# Mutations in a nanobody against an ArnR1-like protein

The target is an ArnR1-like winged helix-turn-helix domain-containing protein from Nitrosotenuis.

Target sequence: MKTLSHIVKTLVDKGPECKTCLARDTNLNYARLAKHIVWLEKKGLVESKIESSKINIVLTKDGKEFASIISDIS

Starting nanobody, numbered sequentially along the chain: QVQLQESGGGLVQAGGSLRLSCAASGTISSFVLIGWYRQAPGKERELVAGIVLDEIIIYADSVKSRFTISRDNAKNTVYLQMNSLKPEDTAVYYCAARYSLSDGYDYWGQGTQVTVSS

Predicted complex (target, then binder):
């Protein structure tokens, strides 16, 4: 939960970014970050967008609301 | 459309326990969020415990290890077991639910008073 909160808050704060950048910004190794991204995509909270050969992770509308809900407990 | 009914509040001495119940008129596993908020006089309403996406249980730091959220899907009921109660837990406790993260209307119960005396 705390790791998921950090990931979604980082996407709120920094906007769309690639998985490598997101792993750096959340201080997670890539494999741990990637597992969380798979879960978030499965739940419809993030999606991948391709921009100029780059794949960015983007919060969906539901992802933004999820981030708001879990931020209330910190 | 969705009706939430809380019960189980009351007056209890510090260190005591209470169990709150929230009976829902809809299927609780369909809610993307169902849980408990509380509001003390002069304070903002805060999330206490919740079940998110029928899978993730979250707690406010102030109640971790003392409170446990649970549910009975067959009875469409969510529970909040509150142990080791403190005077600062005194508040009106609200059951709240949401069917959709982005387009959902928040449904609220009427609230149940919990008062913890020292």
């Amino acid at each position: 939960m705390k790791t998921l909160s950090h990931i979604v808050k980082t996407l709120v704060d920094k906007g769309p970014e690639c998985k490598t950048c997101l792993a750096r910004d959340t201080n997670l190794n890539y494999a741990r970050l990637a597992k969380h991204i798979v879960w978030l995509e499965k739940k419809g909270l993030v999606e991948s967008k391709i921009e100029s050969s780059k794949i960015n992770i983007v919060l969906t509308k539901d992802g933004k609301e999820f981030a708001s809900i879990i931020s209330d407990i910190s | 459309q969705v009706q939430l009914q809380e019960s189980g509040g009351g007056l209890v001495q510090a260190g005591g326990s209470l169990r709150l119940s929230c009976a829902a008129s809809g299927t609780i596993s369909s809610f993307v969020l169902i849980g408990w908020y509380r509001q003390a006089p002069g304070k903002e309403r805060e999330l206490v415990a919740g079940i998110v996406l029928d899978e993730i249980i979250i707690y406010a730091d102030s109640v971790k290890s003392r409170f446990t959220i649970s549910r009975d899907n067959a009875k469409n009921t969510v529970y909040l077991q509150m142990n080791s109660l403190k005077p600062e837990d005194t508040a009106v406790y609200y059951c709240a639910a949401r069917y959709s993260l982005s387009d959902g209307y928040d449904y609220w119960g009427q609230g149940t008073q919990v008062t913890v005396s020292s």

All structures and binding changes reported here are computed predictions, not experimental observations.

## Round 1: Leu53Asp and Ile56Val

Due to Leu53Asp and Ile56Val in the binder's CDR2, the predicted interaction is undermined relative to the starting design, the initial reference. The pair adds a negative charge and removes hydrophobic surface. Neither design docks reliably, so contacts cannot explain the loss, and the mutations are dropped.

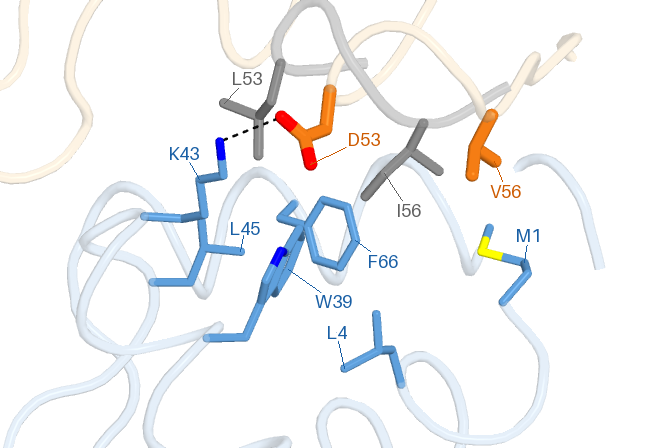
Leu53Asp and Ile56Val near target Met1, Trp39, Lys43 and Phe66, with old side chains gray, new ones orange and target residues blue. Each close-up shows one of several predicted models, with close polar atoms joined by dashes; some don't hold up in repeat predictions, and the text doesn't count them.

## Round 2: Leu53Ile and Ser102Asn

When introduced together, Leu53Ile in CDR2 and Ser102Asn in CDR3 impair predicted binding. One moves a branch closer to the backbone, and the other replaces a hydroxyl with a larger amide. The binder's placement remains uncertain, and neither is kept.

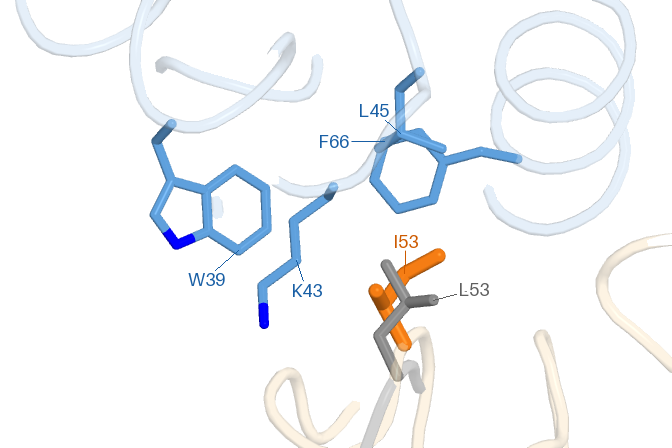
Leu53Ile with target Trp39, Lys43, Leu45 and Phe66.

## Round 3: Arg98Tyr

Introduced into CDR3, Arg98Tyr gives a compromised predicted affinity. A flexible cation becomes a neutral ring, but no dependable model shows why this matters. Arginine stays.

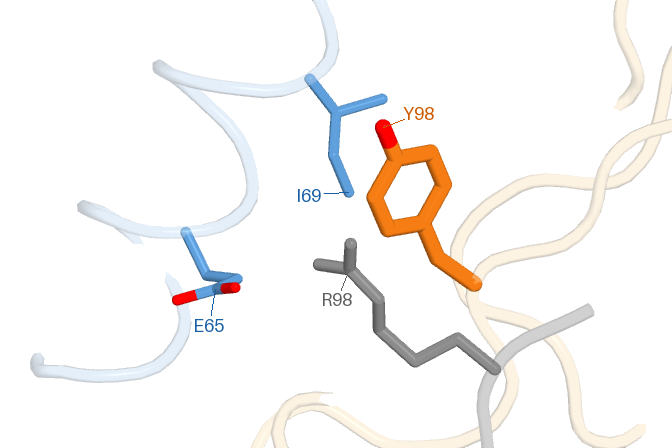
Arg98Tyr with target Glu65 and Ile69.

## Round 4: Leu53Phe, Arg98Pro and Ser102Arg

With Leu53Phe, Arg98Pro and Ser102Arg, the predicted interaction is about as strong as the reference's. This variant does adopt a defined position. Binder Phe53 lies against target Trp39, Lys43, Leu45 and Phe66, a largely nonpolar patch suited to an aromatic ring. Binder Pro98 meets target Ile69, while binder Arg102 finds no stable partner. Gains and losses may offset each other, and the reference is unchanged.

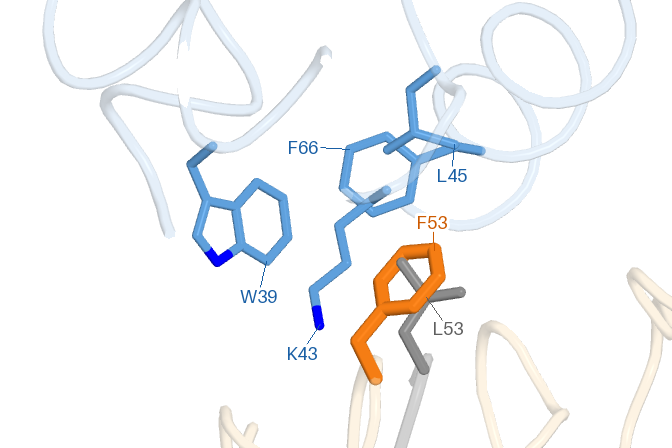
Leu53Phe with target Trp39, Lys43, Leu45 and Phe66.

## Round 5: Glu55Val

When introduced into CDR2, Glu55Val weakens modelled binding. Valine offers neither the charge nor the hydrogen bonding of glutamate, although the uncertain docking identifies no lost partner. The mutation is discarded.

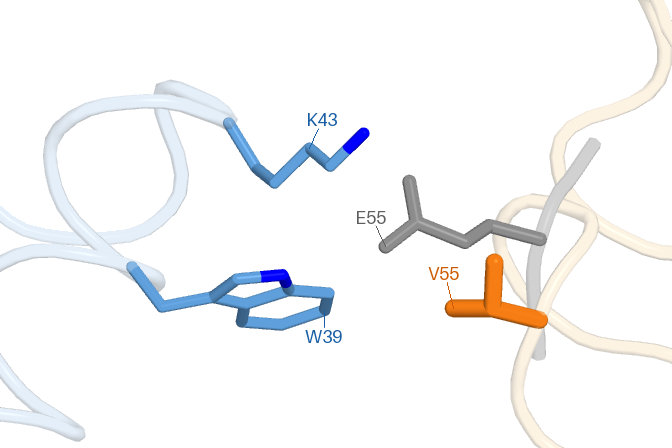
Glu55Val with target Trp39 and Lys43.

## Round 6: Tyr59Phe, Arg98Lys and Leu101Tyr

Together, Tyr59Phe, Arg98Lys and Leu101Tyr give a lower expected affinity. CDR2 loses a hydroxyl, while CDR3 keeps its positive charge and gains a polar ring. No reliable complex separates these effects, and all are dropped.

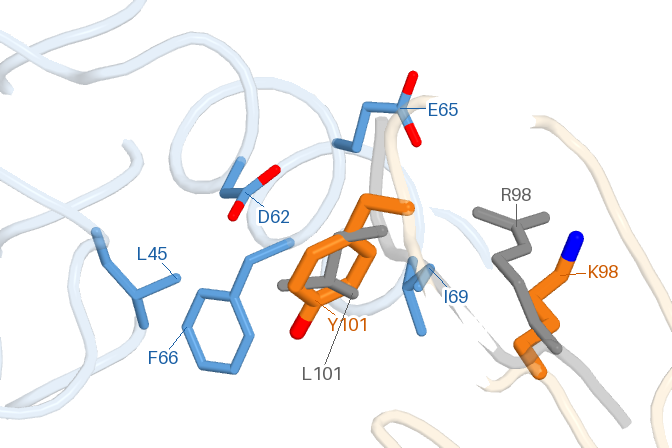
Leu101Tyr and Arg98Lys with target Leu45, Asp62, Glu65, Phe66 and Ile69.

## Round 7: Glu55Lys, Ser102Ala and Asp103Asn

Due to Glu55Lys, Ser102Ala and Asp103Asn, the modelled interaction is weakened. The binder becomes more positive and loses a CDR3 hydroxyl. Its position on the target is again unresolved, and the reference stands.

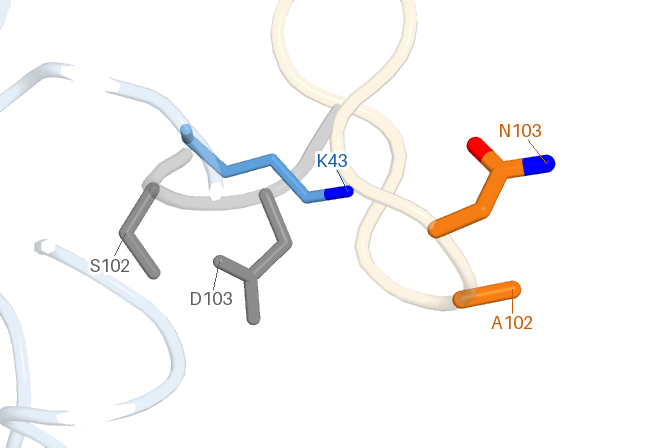
Ser102Ala and Asp103Asn near target Lys43, with the earlier binder superposed on the new pose.

## Round 8: Ser102Asp

On its own, Ser102Asp impairs predicted binding. It places a second acid beside binder Asp103, but there are no trustworthy contacts to interpret. Serine is retained.

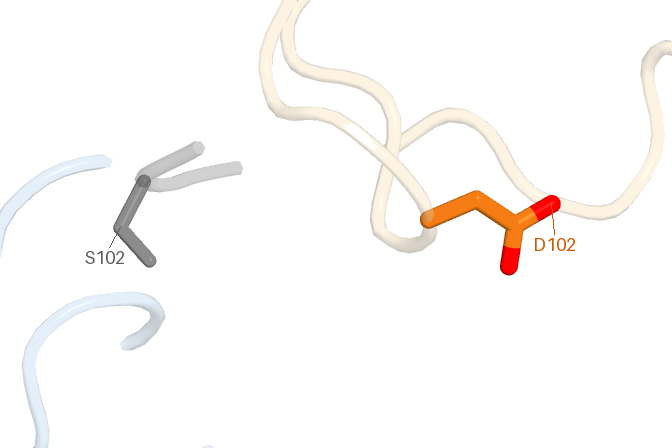
Ser102Asp, with the earlier binder superposed on the new pose and no target residue close enough to draw.

## Round 9: Leu33Gly

Introduced into CDR1, Leu33Gly compromises the computed affinity. Glycine removes the side chain and frees the backbone, either of which could be costly. The docking is too uncertain to decide, and leucine stays.

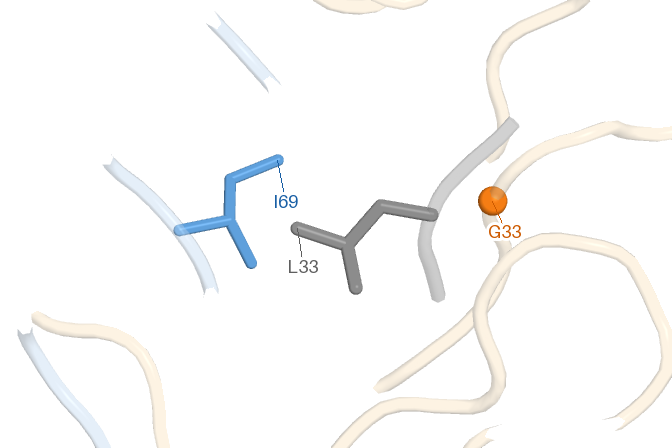
Leu33Gly with target Ile69.

## Round 10: Leu101Met

Due to Leu101Met in CDR3, the predicted interaction is undermined. Methionine is also hydrophobic, but unbranched and more flexible. No well-defined interface accounts for the result, and the starting design remains the reference.

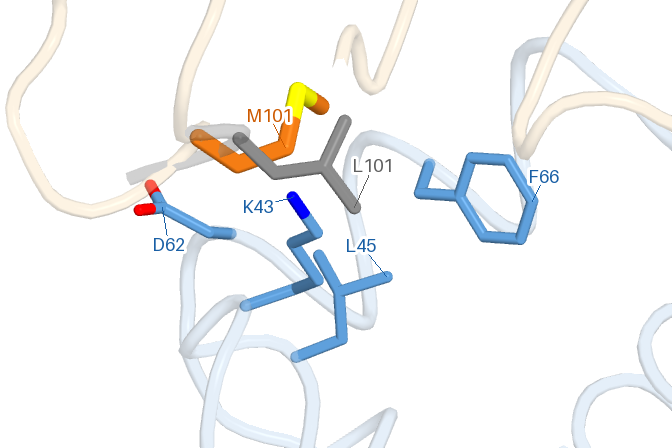
Leu101Met near target Lys43, Leu45, Asp62 and Phe66, with the earlier binder superposed on the new pose.

## Round 11: Ile56Leu and Asp106Leu

When introduced into this binder, Ile56Leu and Asp106Leu improve predicted binding. The complex is now well defined, with binder Leu56 nestled against target Met1, Trp39 and Phe66. Leucine branches farther from the backbone than isoleucine and may fit this hydrophobic cluster better. Binder Leu106, in CDR3, has no lasting contact with the target, but could act through loop shape or charge, so neither mutation earns sole credit. Both enter the new reference.

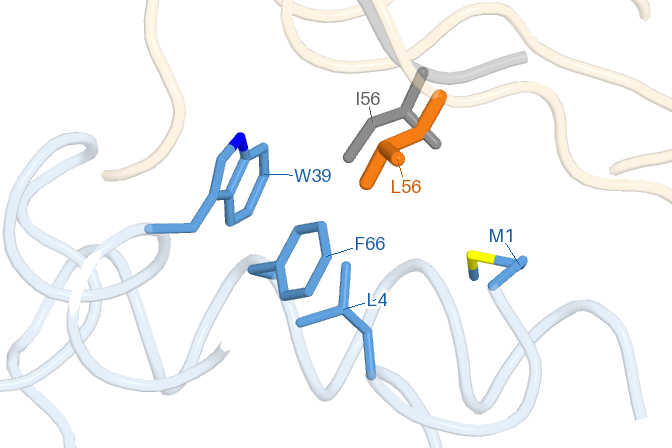
Ile56Leu with target Met1, Leu4, Trp39 and Phe66.

## Round 12: Tyr59Ile

Introduced into CDR2, Tyr59Ile gives an improved predicted affinity. Both the old and new side chains only graze target Ile73, so local contacts do not explain the gain. Elsewhere, binder Arg98 comes to rest against target Glu65, which suggests a small shift in how the binder sits. This variant becomes the reference.

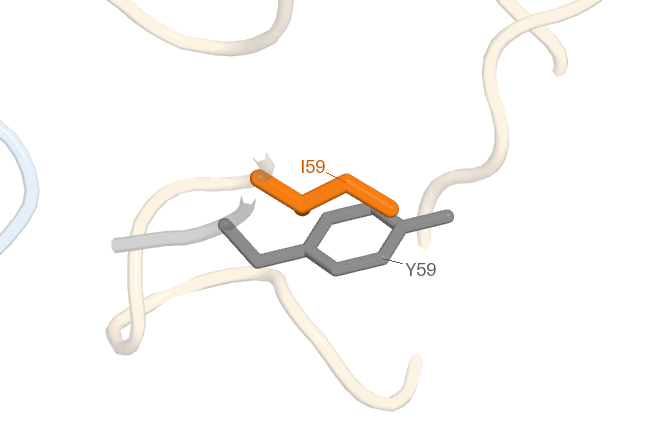
Tyr59Ile, with no target residue close enough to draw.

## Round 13: Ile58Thr

Due to Ile58Thr in CDR2, the modelled interaction is undermined. Binder Ile58 spans target Met1 and Ile73, whereas the smaller, polar threonine reaches only Met1. Binder Leu53 loses target Lys43, binder Leu56 loses target Phe66, and a backbone hydrogen bond between binder Asp61 and target Ile73 disappears.

New contacts from binder Val52, Arg98 and Leu101, to target Met1, Ile69 and Phe66 respectively, do not make up the difference. Isoleucine probably helps seat the whole loop, and it is retained.

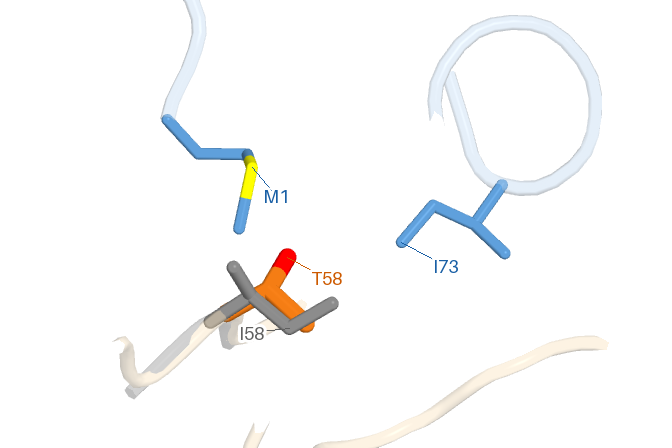
Ile58Thr near target Met1 and Ile73, with the earlier binder superposed on the new pose.

## Round 14: Arg98Phe

When introduced into this binder, Arg98Phe severely impairs predicted binding. In the reference, binder Arg98 lies against target Glu65 and forms a salt bridge with it. Phenylalanine cannot pair with that charge, and the variant no longer docks reliably. Loss of the bridge is a plausible cause, consistent with the result for tyrosine in round 3. Arginine stays.

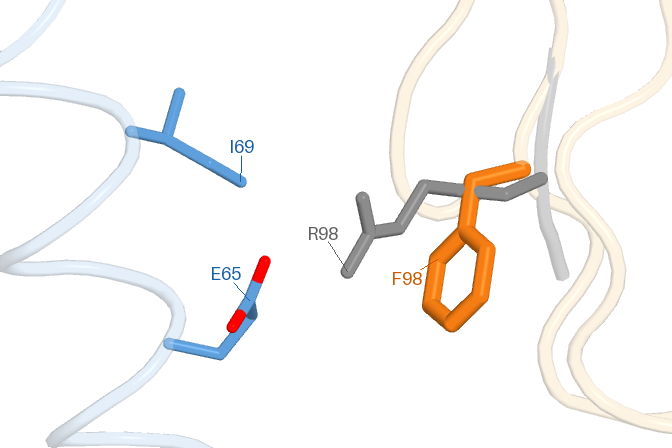
Arg98Phe near target Glu65 and Ile69, with the variant superposed on the earlier design's pose.

## Round 15: Leu53Ile, Leu56Asp and Ser102Gly

Together, Leu53Ile, Leu56Asp and Ser102Gly give a greatly compromised predicted affinity. In the reference, binder Leu53 contacts target Lys43 and Phe66, and binder Leu56 contacts target Met1 and Phe66. Binder Ser102 rests against target Lys61 and hydrogen-bonds to target Asp62 through both backbone and side chain.

The variant has no dependable binding position. A carboxylate in the hydrophobic cluster is a likely liability, as is the missing hydroxyl, but the effects cannot be separated. None is kept.

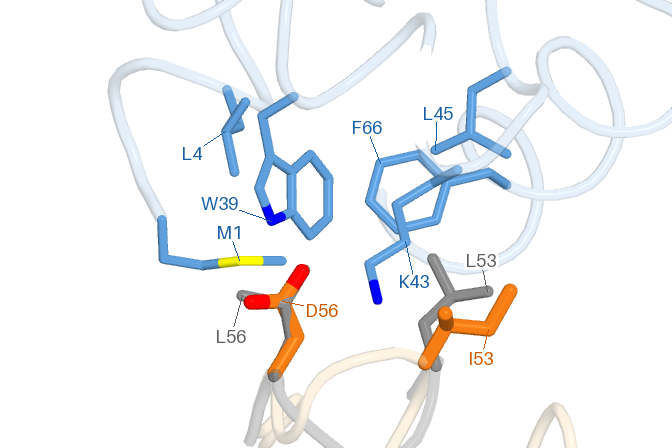
Leu56Asp and Leu53Ile near target Met1, Trp39, Lys43 and Phe66, with the variant superposed on the earlier design's pose.

## Round 16: Ile58Tyr and Ser102Gln

Due to Ile58Tyr and Ser102Gln, the predicted interaction is badly undermined. Both enlarge a binder residue at the interface, one against target Met1 and Ile73, the other against target Lys61 and Asp62. Crowding at either site could explain why no clear complex forms. The reference is unchanged.

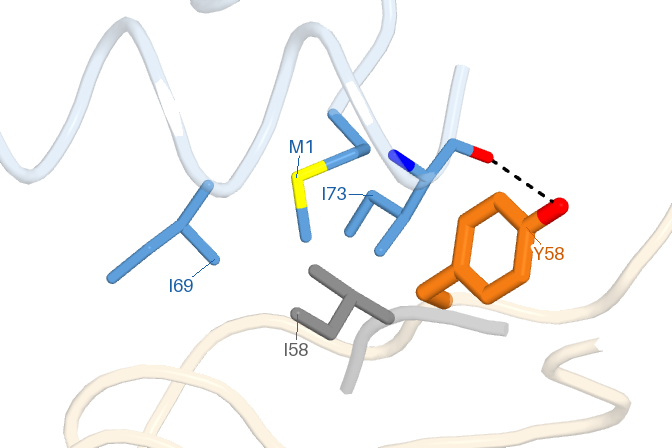
Ile58Tyr with target Met1, Ile69 and Ile73.

## Round 17: Ile58Trp and Ser102Thr

When introduced together, Ile58Trp and Ser102Thr sharply reduce modelled binding, and the docking again becomes uncertain. Threonine keeps a hydroxyl that could reach target Asp62, so the bulky indole beside target Met1 and Ile73 is the likelier cause. Threonine's extra methyl may also interfere, and both mutations are dropped.

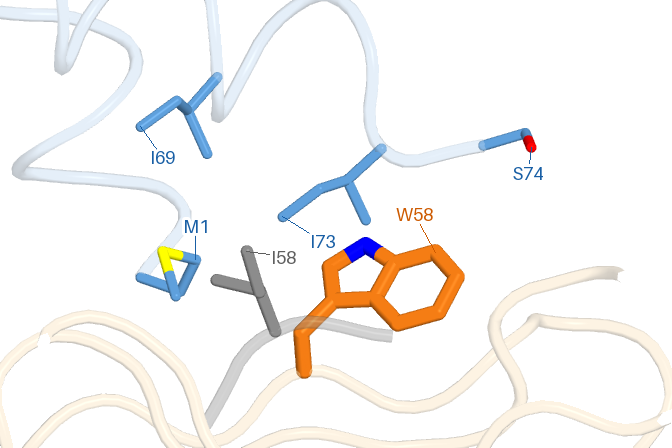
Ile58Trp with target Met1, Ile69, Ile73 and Ser74.

## Round 18: Val52Ile, Leu53Phe and Leu101Phe

Introduced into the binder, Val52Ile, Leu53Phe and Leu101Phe give a greatly improved predicted affinity. Binder Ile52 keeps valine's contact with target Phe66. Binder Phe53 retains target Lys43 and exchanges Phe66 for Trp39 and Leu45. At binder position 101, leucine meets only target Asp62 and Glu65, whereas phenylalanine also reaches Leu45, Phe66 and Ile69.

The rings appear to cover more of the target's hydrophobic face, although no mutation is isolated. The gain comes despite binder Asp61 losing its backbone hydrogen bond to target Ile73, and binder Arg98 fitting less closely against target Glu65 while keeping the salt bridge. This variant becomes the reference.

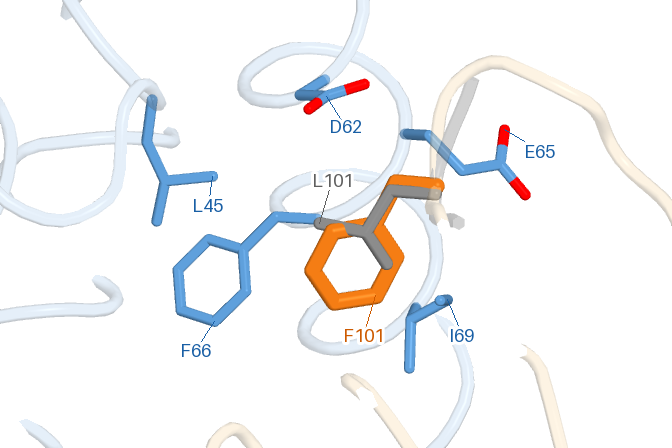
Leu101Phe with target Leu45, Asp62, Glu65, Phe66 and Ile69.

## Round 19: Phe53Leu, Leu56Val and Ile59Tyr

Due to Phe53Leu, Leu56Val and Ile59Tyr, the predicted interaction is much weaker. Binder Leu53 holds target Trp39 and Lys43 but loses Leu45. Binder Val56 keeps target Trp39 but loses Met1 and Phe66. Binder Tyr59, like isoleucine, only skims target Ile73.

Binder Arg98 regains its close fit to target Glu65, but binder Ser102 loses its hydrogen bonds to target Asp62, and binder Asp61 leaves target Ser74. The smaller CDR2 side chains probably underfill the hydrophobic patch, and undoing round 12 may add to the cost. None is carried forward.

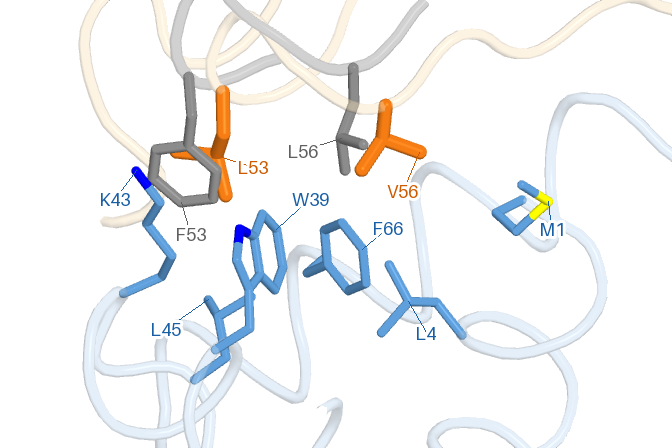
Leu56Val and Phe53Leu with target Met1, Trp39, Lys43, Leu45 and Phe66.

## Final design

The best design is that of round 18, carrying Val52Ile, Leu53Phe, Ile56Leu, Tyr59Ile, Leu101Phe and Asp106Leu. Its interface is modelled with confidence, and it is predicted to bind far better than the starting nanobody.

Final sequence: QVQLQESGGGLVQAGGSLRLSCAASGTISSFVLIGWYRQAPGKERELVAGIIFDELIIIADSVKSRFTISRDNAKNTVYLQMNSLKPEDTAVYYCAARYSFSDGYLYWGQGTQVTVSS

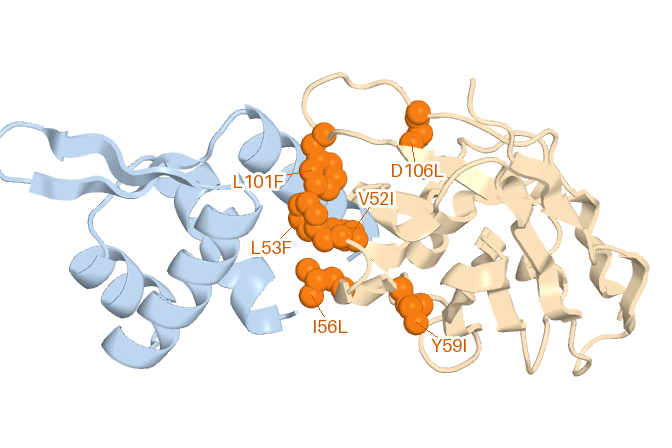
The final complex, with the target pale blue, the binder pale orange and side chains that differ from the start as orange spheres.

## What the predictions favor

The predictions favor covering the mostly helical, hydrophobic face formed by target Met1, Trp39, Leu45, Phe66, Ile69 and Ile73. The preferred combination places aromatic rings at binder positions 53 and 101, flanking target Leu45, with Ile52 and Leu56 against target Phe66. Binder position 58 suits a medium-sized aliphatic side chain spanning target Met1 and Ile73, the latter also contacted by framework Leu47. Isoleucine is preferred to tyrosine at binder position 59, though it makes little contact.

Polar partners line the edges. Binder Glu55 forms a salt bridge with target Lys43 and a hydrogen bond with target Trp39. Binder Arg98 pairs with target Glu65, and the small hydroxyl of binder Ser102 bonds to target Asp62.

The predictions disfavor valine at binder position 55, aromatic rings at 98 and threonine at 58. With less certainty, because these mutations come in combinations, they also argue against short or charged side chains at 56 and bulky rings at 58.